Target, ORF076: MPIMLYYLNSEPRGNNYEVHSEECEYLPSSSHREFLGAFYDCQEAVQKAKNLHPSFKIDGCFFCSRDCHQF

Starting antibody Fv, numbered sequentially along each chain: VH: QVQLKQSGAELVRPGASVKLSCKASGYDSESRHVNWLKKRPGQGLEWIARINTYTGTVYYNENFKDKATLTAEKSSSNVYMQLSSLTSEDSAVYFCARLVLEDGYDEYYDLAVWGTGTTVTVSS VL: DIVMTQSQKFMSTSGGDRVSITCKTSQNIGDFVAWFQQKPGQSPKLLIYSASNRYTGVSDRFTGSGSGTEFIFTISYAQSEDLADYFCHQMYNSPRTFGAGTKLELK

The predicted pose of the binder on its target:
Amino acid sequence: MPIMLYYLNSEPRGNNYEVHSEECEYLPSSSHREFLGAFYDCQEAVQKAKNLHPSFKIDGCFFCSRDCHQF
Amino acid sequence: QVQLKQSGAELVRPGASVKLSCKASGYDSESRHVNWLKKRPGQGLEWIARINTYTGTVYYNENFKDKATLTAEKSSSNVYMQLSSLTSEDSAVYFCARLVLEDGYDEYYDLAVWGTGTTVTVSS
Amino acid sequence: DIVMTQSQKFMSTSGGDRVSITCKTSQNIGDFVAWFQQKPGQSPKLLIYSASNRYTGVSDRFTGSGSGTEFIFTISYAQSEDLADYFCHQMYNSPRTFGAGTKLELK
């Protein structure tokens, strides 16, 4: 998989903050997302989000990060 | 309020190509993805492809990858779909459609904003 | 591709009755189903998303239910403006796929 930019929702969906790739149809607007970095897969992006926000419940977006979608 | 305006009806010959347009209007500049769909009488809608107008990346239905080509022109807020090697099977109404994201990112809405449709008639 | 089957091509109403339309899927798709209304010469309108959630401005006469492989769309009391084509849509996997539709018509 090529390197992609990943983002985290600024507000949760239900109880989860979701990770999106730059190509996600559900990518929030720029004022509602936090840039995580450039990664090869969603697992790296999720880990970055967990490191930045240890108290958040982090999930992958079902549509763009399904391998990381658990909740 | 965002609207999708589609180009007018097309009457074309078999074997020709046609280029359909879809223009976003209104003030929602954060909308990035446009889907194209085909509707023939008595059949369900068929999803053709989706383009990310920011990156230019296109996601094709495998059944349409040799039929349709999507492009975007950011300066005009236009998206185009070219249909090639037309046959009678391509006679249909073609819609562009996209998600609505102004309620934010906590809703997984479906395609809520639709163009008016463009009728393509391939006459033998 | 996920097959969306609406076994009823036509449904009849005499007005004021409850109408239910079923959509069956070829695999479990959770709640990733939407319902659309389309009137002749018009674009589709989103009514229900995520199997059971009404889209903005949609009358509470329209409801959706089900999960997995069977989904039901219901009009609690049908009115003349509800005469239209109704179809389901899955967004679980690419490519997006649609039911062939059910036409609601007057008896």

All structures and outcomes described here were computed, and no affinity was measured.

## Design 1

The first design combined heavy-chain E107->Y + light-chain Y92->R. E107 had grazed target Y26, while Y92 had packed against target F62 and hydrogen-bonded through its backbone to target R66. Predicted affinity was lower, and the starting antibody remained the parent sequence. Y107 only brushed target R13. R92 kept both contacts but placed a positive charge near target R66, a possible source of repulsion.

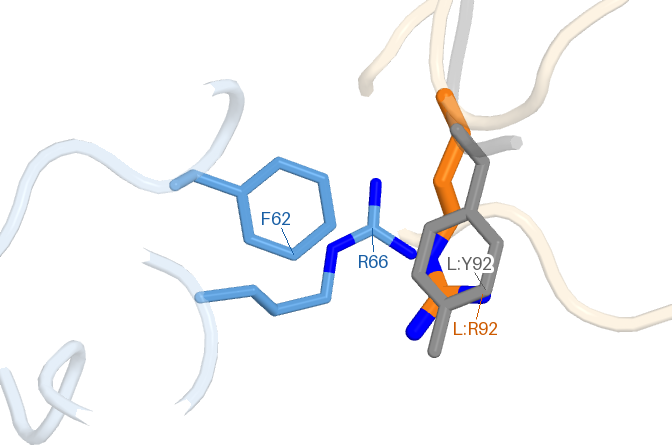
Light-chain Y92->R beside target F62 and R66, with the old side chain gray, the new one orange and target residues blue. Dashes in these pictures mark polar contacts in a single prediction; the discussion ignores those that don't recur across predictions.

## Design 2

Heavy-chain E102->Y replaced a CDR-H3 residue with no consistent target contact. The predicted effect was neutral, and the substitution was not kept. The tyrosine also found no steady partner, which probably explains why exchanging a charge for a ring mattered little.

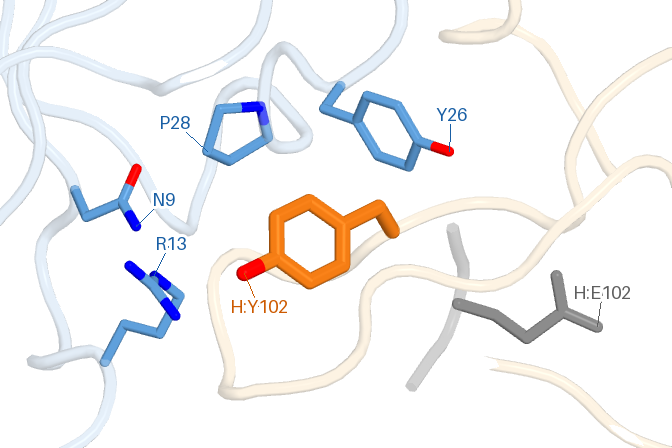
Heavy-chain E102->Y near target N9, R13, Y26 and P28, with the old binder overlaid on the new pose.

## Design 3

Heavy-chain L99->F + D106->N + Y108->I altered CDR-H3. L99 had lain against target E25 and Y26, and D106 against target R13. Y108 had contacted target R13, Y26 and F63 and hydrogen-bonded to E18. The design underperformed in silico and was dropped. F99 kept the leucine's partners, but N106 made only glancing contacts and I108 retained just target Y26. Losing the tyrosine's reach and hydroxyl was a plausible, though not isolated, cause.

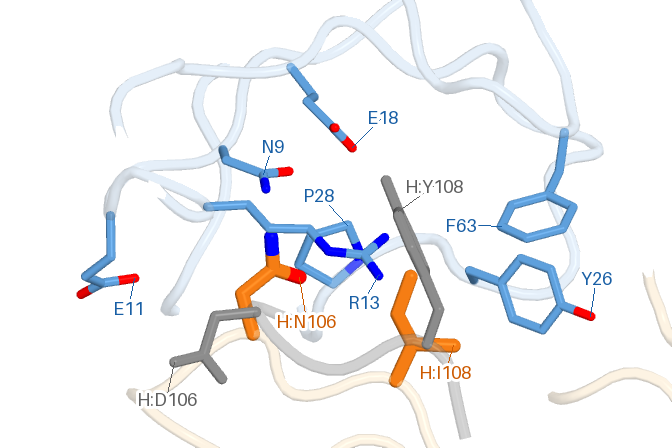
Heavy-chain Y108->I + D106->N among target residues including R13, E18, Y26 and F63.

## Design 4

Light-chain F32->L changed a CDR-L1 ring resting on target F62 and F63. Predicted affinity was essentially unchanged, so the parent sequence stood. Leucine reached both phenylalanines, suggesting that a nonpolar side chain could serve here without being aromatic.

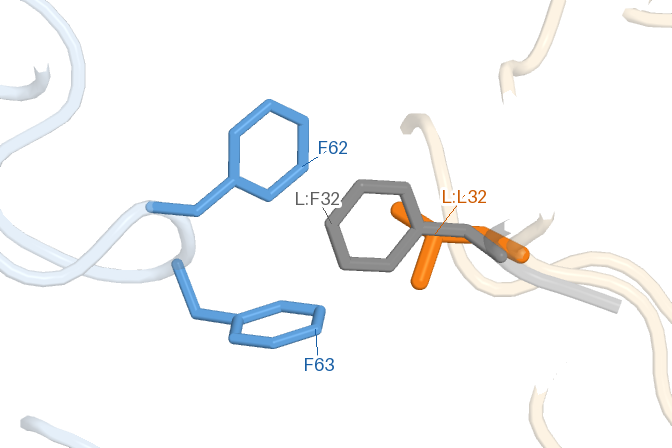
Light-chain F32->L against target F62 and F63.

## Design 5

Heavy-chain L99->I exchanged the leucine lying against target E25 and Y26 for its isomer. This was a better predicted binder and became the parent sequence. Isoleucine touched the same residues, so the contacts did not explain the gain. Its branching nearer the backbone may have fitted the site more closely.

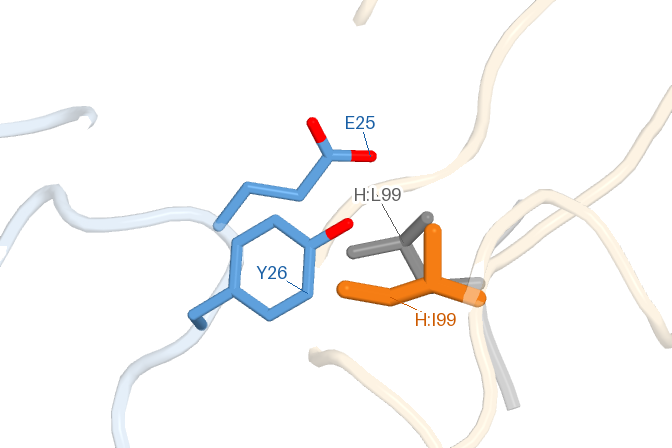
Heavy-chain L99->I beside target E25 and Y26.

## Design 6

Heavy-chain N52->S shortened a CDR-H2 residue that had hydrogen-bonded to target E23. The design performed like the parent sequence in silico and was not adopted. Serine scarcely reached target E23, implying that this bond was dispensable, perhaps because other CDR-H2 residues also held the glutamate.

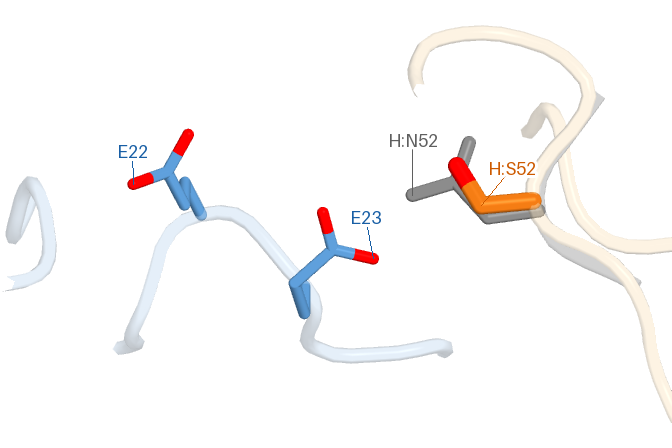
Heavy-chain N52->S near target E22 and E23.

## Design 7

Heavy-chain R50->Y replaced the CDR-H2 arginine that packed against target E25 and formed a salt bridge with it. The predicted effect was negative, and R50 was retained. Tyrosine only skimmed target E25, while heavy-chain H33 and Y59 lost hydrogen bonds to the target's C24 backbone and E23, respectively. New CDR-H3 bonds apparently could not make up for removing a positive charge from this acidic patch.

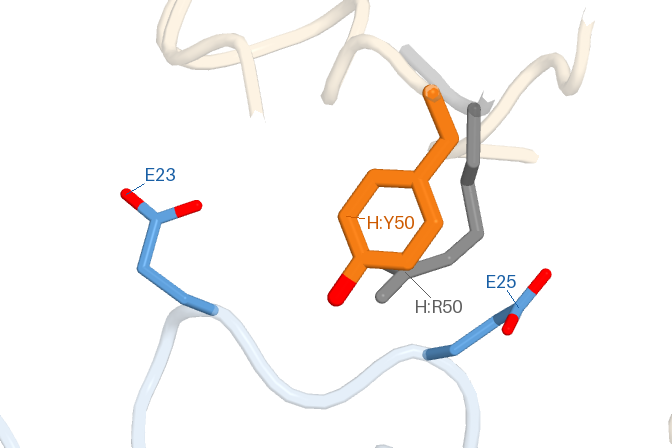
Heavy-chain R50->Y with target E23 and E25.

## Design 8

Heavy-chain Y109->D changed a CDR-H3 residue whose backbone hydrogen-bonded to target Y26. The result was a poorer predicted binder and was discarded. The bond survived, leaving no explanation in the contacts. The tyrosine may have supported the loop's conformation in a way aspartate could not.

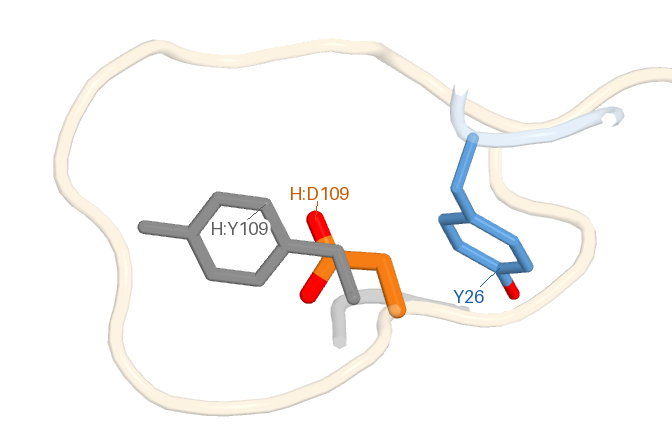
Heavy-chain Y109->D beside target Y26.

## Design 9

In heavy-chain D28->N + T55->R + E107->Q, D28 had lacked a stable contact, T55 had hydrogen-bonded to target E23, and the E107 backbone to target R13. Predicted affinity stayed about level, and the parent sequence was kept. R55 formed salt bridges with target E22 and E23, N28 remained unengaged, and Q107 lost the bond to target R13. Gains and losses may have cancelled, or the new salt bridges may have added little against the cost of shedding water.

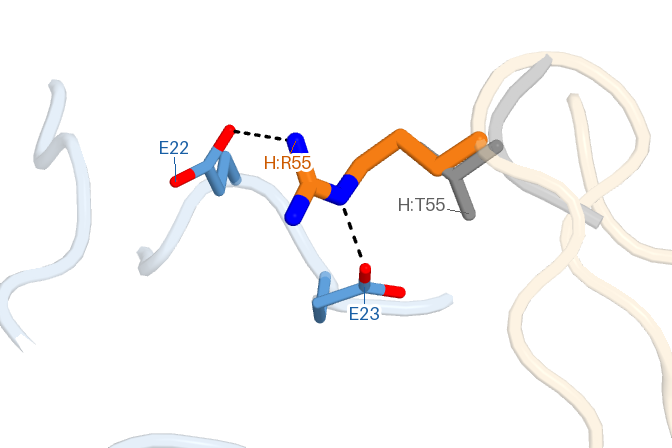
Heavy-chain T55->R with target E22 and E23.

## Design 10

Light-chain Y92->P replaced the CDR-L3 tyrosine that lay on target F62 and bonded through its backbone to target R66. Predicted affinity was much lower, and the substitution was rejected. Proline kept these contacts and added target F63, although heavy-chain H33 lost a hydrogen bond to the target's E23 backbone. Since arginine had also appeared in a weaker design, the aromatic ring probably suited target F62, and proline may additionally have strained the loop.

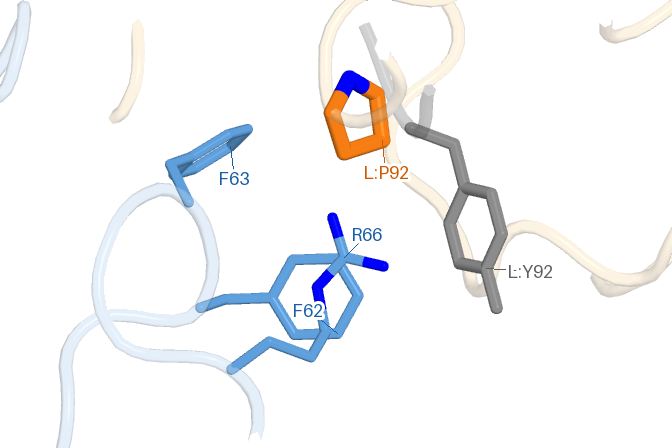
Light-chain Y92->P with target F62, F63 and R66.

## Design 11

Heavy-chain Y105->F + Y108->I replaced two CDR-H3 tyrosines. Y105 had touched target P28 and made a backbone hydrogen bond to R13, while Y108 had contacted target R13, Y26 and F63 and bonded to E18. The pair underperformed in silico and was set aside. F105 merely grazed target R13. I108 preserved the packing this time, but again could not hydrogen-bond to target E18. Either substitution could have been responsible.

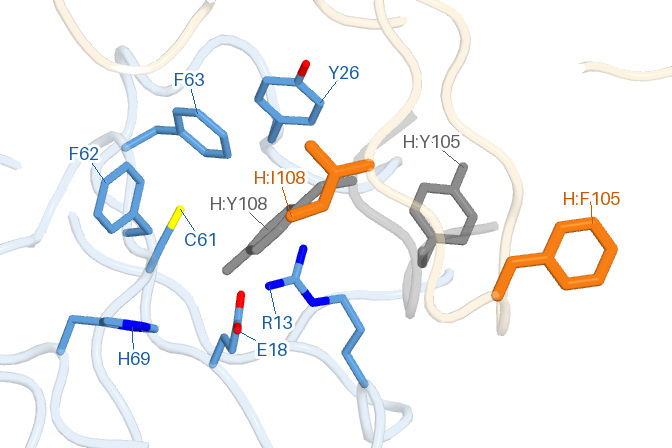
Heavy-chain Y108->I + Y105->F among target residues including R13, E18, Y26 and F63.

## Design 12

Heavy-chain D28->Y + Y59->H + D110->L spanned all three heavy-chain loops. D28 had no lasting contact, Y59 had hydrogen-bonded to target E23, and D110 had brushed target Y26. This was a far poorer predicted binder and went no further. The complex could not be modelled reliably, so neither new contacts nor a responsible substitution could be identified.

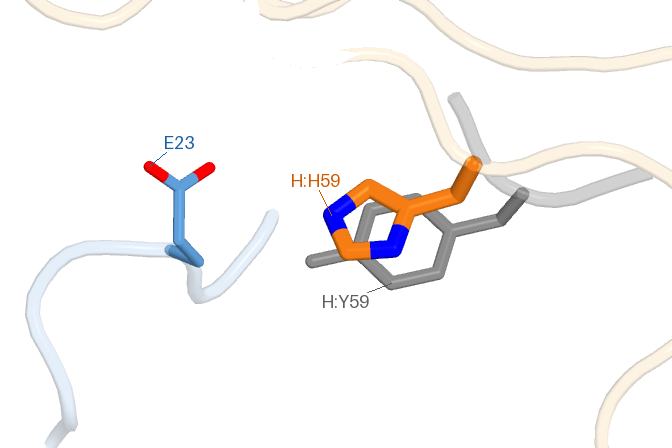
Heavy-chain Y59->H near target E23.

## Design 13

The next design carried heavy-chain I99->V + light-chain Y92->N + N93->I. I99 had packed against target E25 and Y26, Y92 had contacted target F62 and R66, and N93 had hydrogen-bonded to target R66. The predicted effect was strongly negative, leaving the parent sequence unchanged. V99 and N92 kept their partners, and N92 added a bond to target R66, but I93 lost contact. Removal of the light-chain ring and the N93 amide may both have contributed, as may the smaller valine.

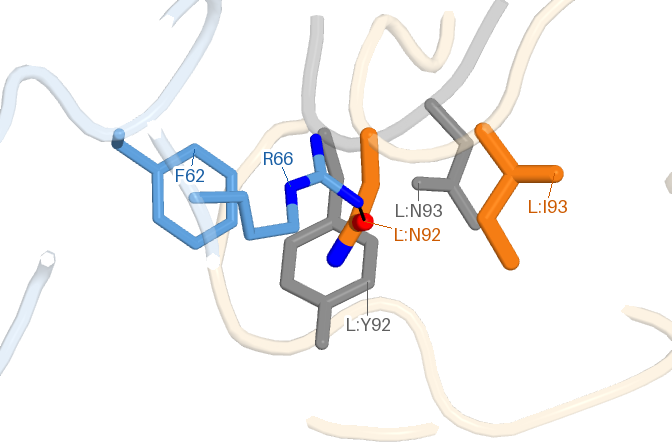
Light-chain Y92->N + N93->I with target F62 and R66.

## Design 14

Heavy-chain Y59->H + D106->P + E107->D were introduced together. Y59 had hydrogen-bonded to target E23, D106 had lain against target R13, and the E107 backbone had bonded to that arginine. The design outperformed the parent sequence in silico and replaced it. H59 barely reached target E23, P106 settled against target Y26, L27 and P28, and D107 formed a salt bridge with target R13. Proline may have stiffened CDR-H3 in a favorable shape, although no substitution could be credited alone.

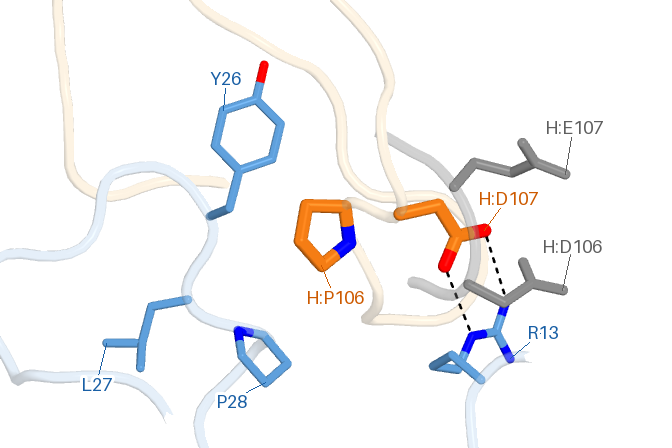
Heavy-chain D106->P + E107->D with target R13, Y26, L27 and P28, the old binder overlaid on the new pose.

## Design 15

Heavy-chain A112->S + light-chain G30->N changed two loop residues, neither in steady contact with the target. Predicted affinity was higher, and both were carried into the parent sequence. Neither new residue engaged the target, but CDR-H3 contacts shifted: heavy-chain L101 moved from target S29 to Y26, and heavy-chain D103 bonded to target S29 and touched H32. The benefit was presumably indirect, perhaps through loop conformation.

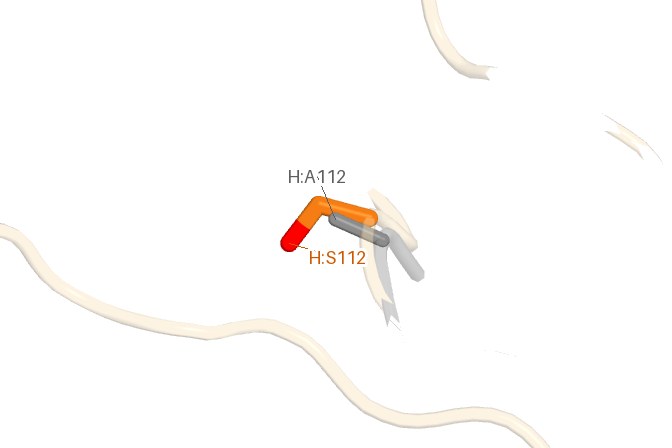
Heavy-chain A112->S, with no target residue close enough to be drawn.

## Design 16

Heavy-chain D103->L + D107->E + Y109->F again altered CDR-H3. D103 had bonded to target S29 and touched H32, D107 by now only skimmed target R13 and Y26, and the Y109 backbone had bonded to target Y26. The design underperformed markedly in silico and was dropped. E107 and F109 kept their predecessors' contacts, whereas L103 retained only target H32. Its lost hydrogen bond may have contributed, along with reduced packing by heavy-chain P106 and Y108.

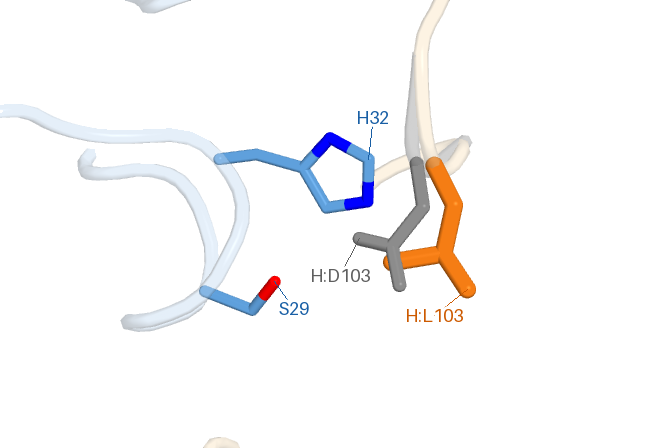
Heavy-chain D103->L with target S29 and H32.

## Design 17

This design combined heavy-chain I99->M + Y108->P + light-chain F32->L. I99 had contacted target E25 and Y26, and F32 target F62 and F63. Y108 had spanned target R13, E18, Y26, F62, F63 and H69, hydrogen-bonding to E18 and the F62 backbone. Predicted affinity fell sharply, and the parent sequence stood. M99 and L32 kept their partners, but P108 touched only target Y26. Because F32->L alone had been neutral, the lost tyrosine network was the likeliest cause, although methionine could not be excluded.

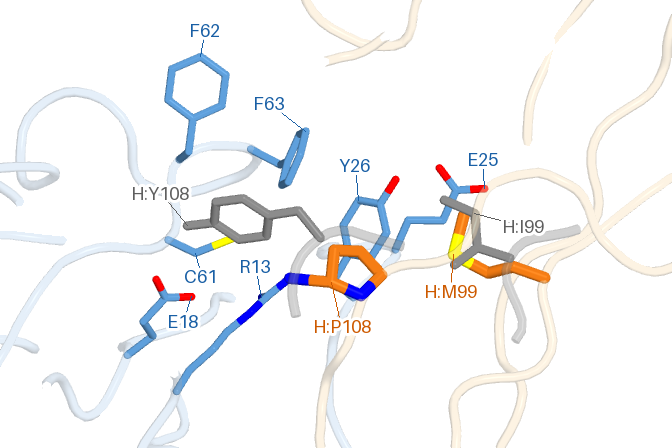
Heavy-chain Y108->P + I99->M among target residues including E18, E25, Y26, F62 and F63.

## Design 18

Heavy-chain I99->L + P106->D + Y109->K restored two starting residues and introduced a lysine. I99 had packed against target E25 and Y26, P106 now rested on target N9, E11, P12 and R13, and the Y109 backbone had bonded to target Y26. The result was a much poorer predicted binder and was not kept. L99 and K109 preserved their contacts, but D106 only grazed target R13. Losing the proline's packing probably compounded the reversal of design 5 and the removal of heavy-chain Y109.

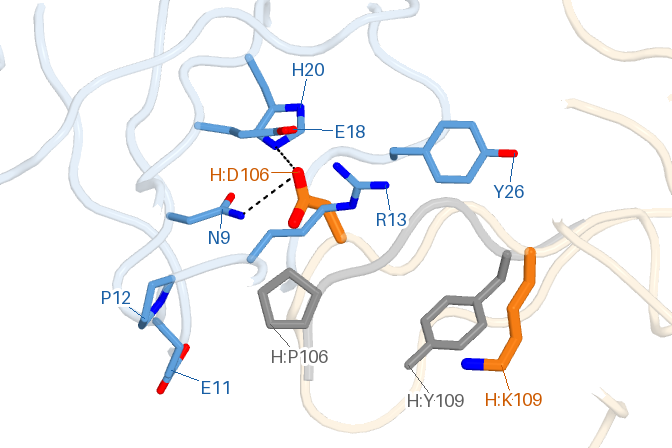
Heavy-chain P106->D + Y109->K among target residues including N9, E11, P12, R13 and Y26.

## Final design and target preferences

Design 15 was the best overall, a far better predicted binder than the starting antibody, with a confidently modelled interface. It carried heavy-chain Y59->H + L99->I + D106->P + E107->D + A112->S + light-chain G30->N.

Final sequence: VH: QVQLKQSGAELVRPGASVKLSCKASGYDSESRHVNWLKKRPGQGLEWIARINTYTGTVHYNENFKDKATLTAEKSSSNVYMQLSSLTSEDSAVYFCARIVLEDGYPDYYDLSVWGTGTTVTVSS VL: DIVMTQSQKFMSTSGGDRVSITCKTSQNINDFVAWFQQKPGQSPKLLIYSASNRYTGVSDRFTGSGSGTEFIFTISYAQSEDLADYFCHQMYNSPRTFGAGTKLELK

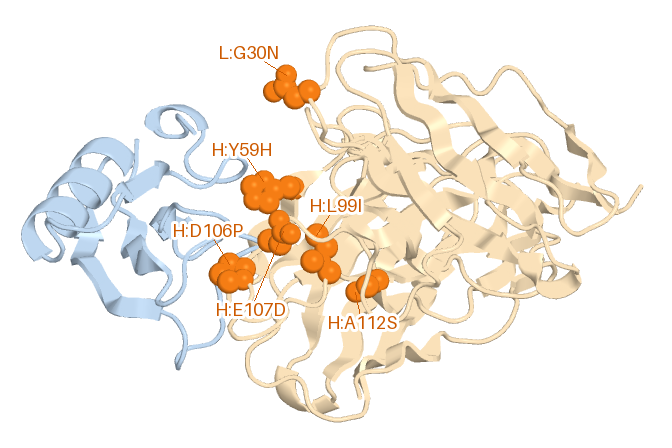
The final complex, with the target pale blue, the binder pale orange and side chains differing from the start as orange spheres.

The predictions favored positive and polar partners for target E25: heavy-chain R50, whose replacement was unfavorable, accompanied by heavy-chain N35 and light-chain R96. Beside target E25 and Y26, heavy-chain 99 did best as isoleucine. Tyrosine was preferred at heavy-chain 108, where it could pack across target R13, Y26, F62 and F63 while bonding to E18, and at heavy-chain 109. Heavy-chain P106 and D103 appeared to suit the target loops around R13 and S29, though neither was tested alone.

Target F62 and F63 favored nonpolar cover, with tyrosine at light-chain 92 and phenylalanine or leucine at light-chain 32. Light-chain N93 supplied a neutral hydrogen-bonding partner for target R66. Heavy-chain 52 and 102 tolerated the changes tried, and extra salt bridges to target E22 and E23 brought no net predicted gain.

The predictions argued against removing the positive charge at heavy-chain 50, placing one near target R66, putting a charge at heavy-chain 109, or replacing light-chain Y92 or heavy-chain Y108 with non-aromatic residues, particularly proline.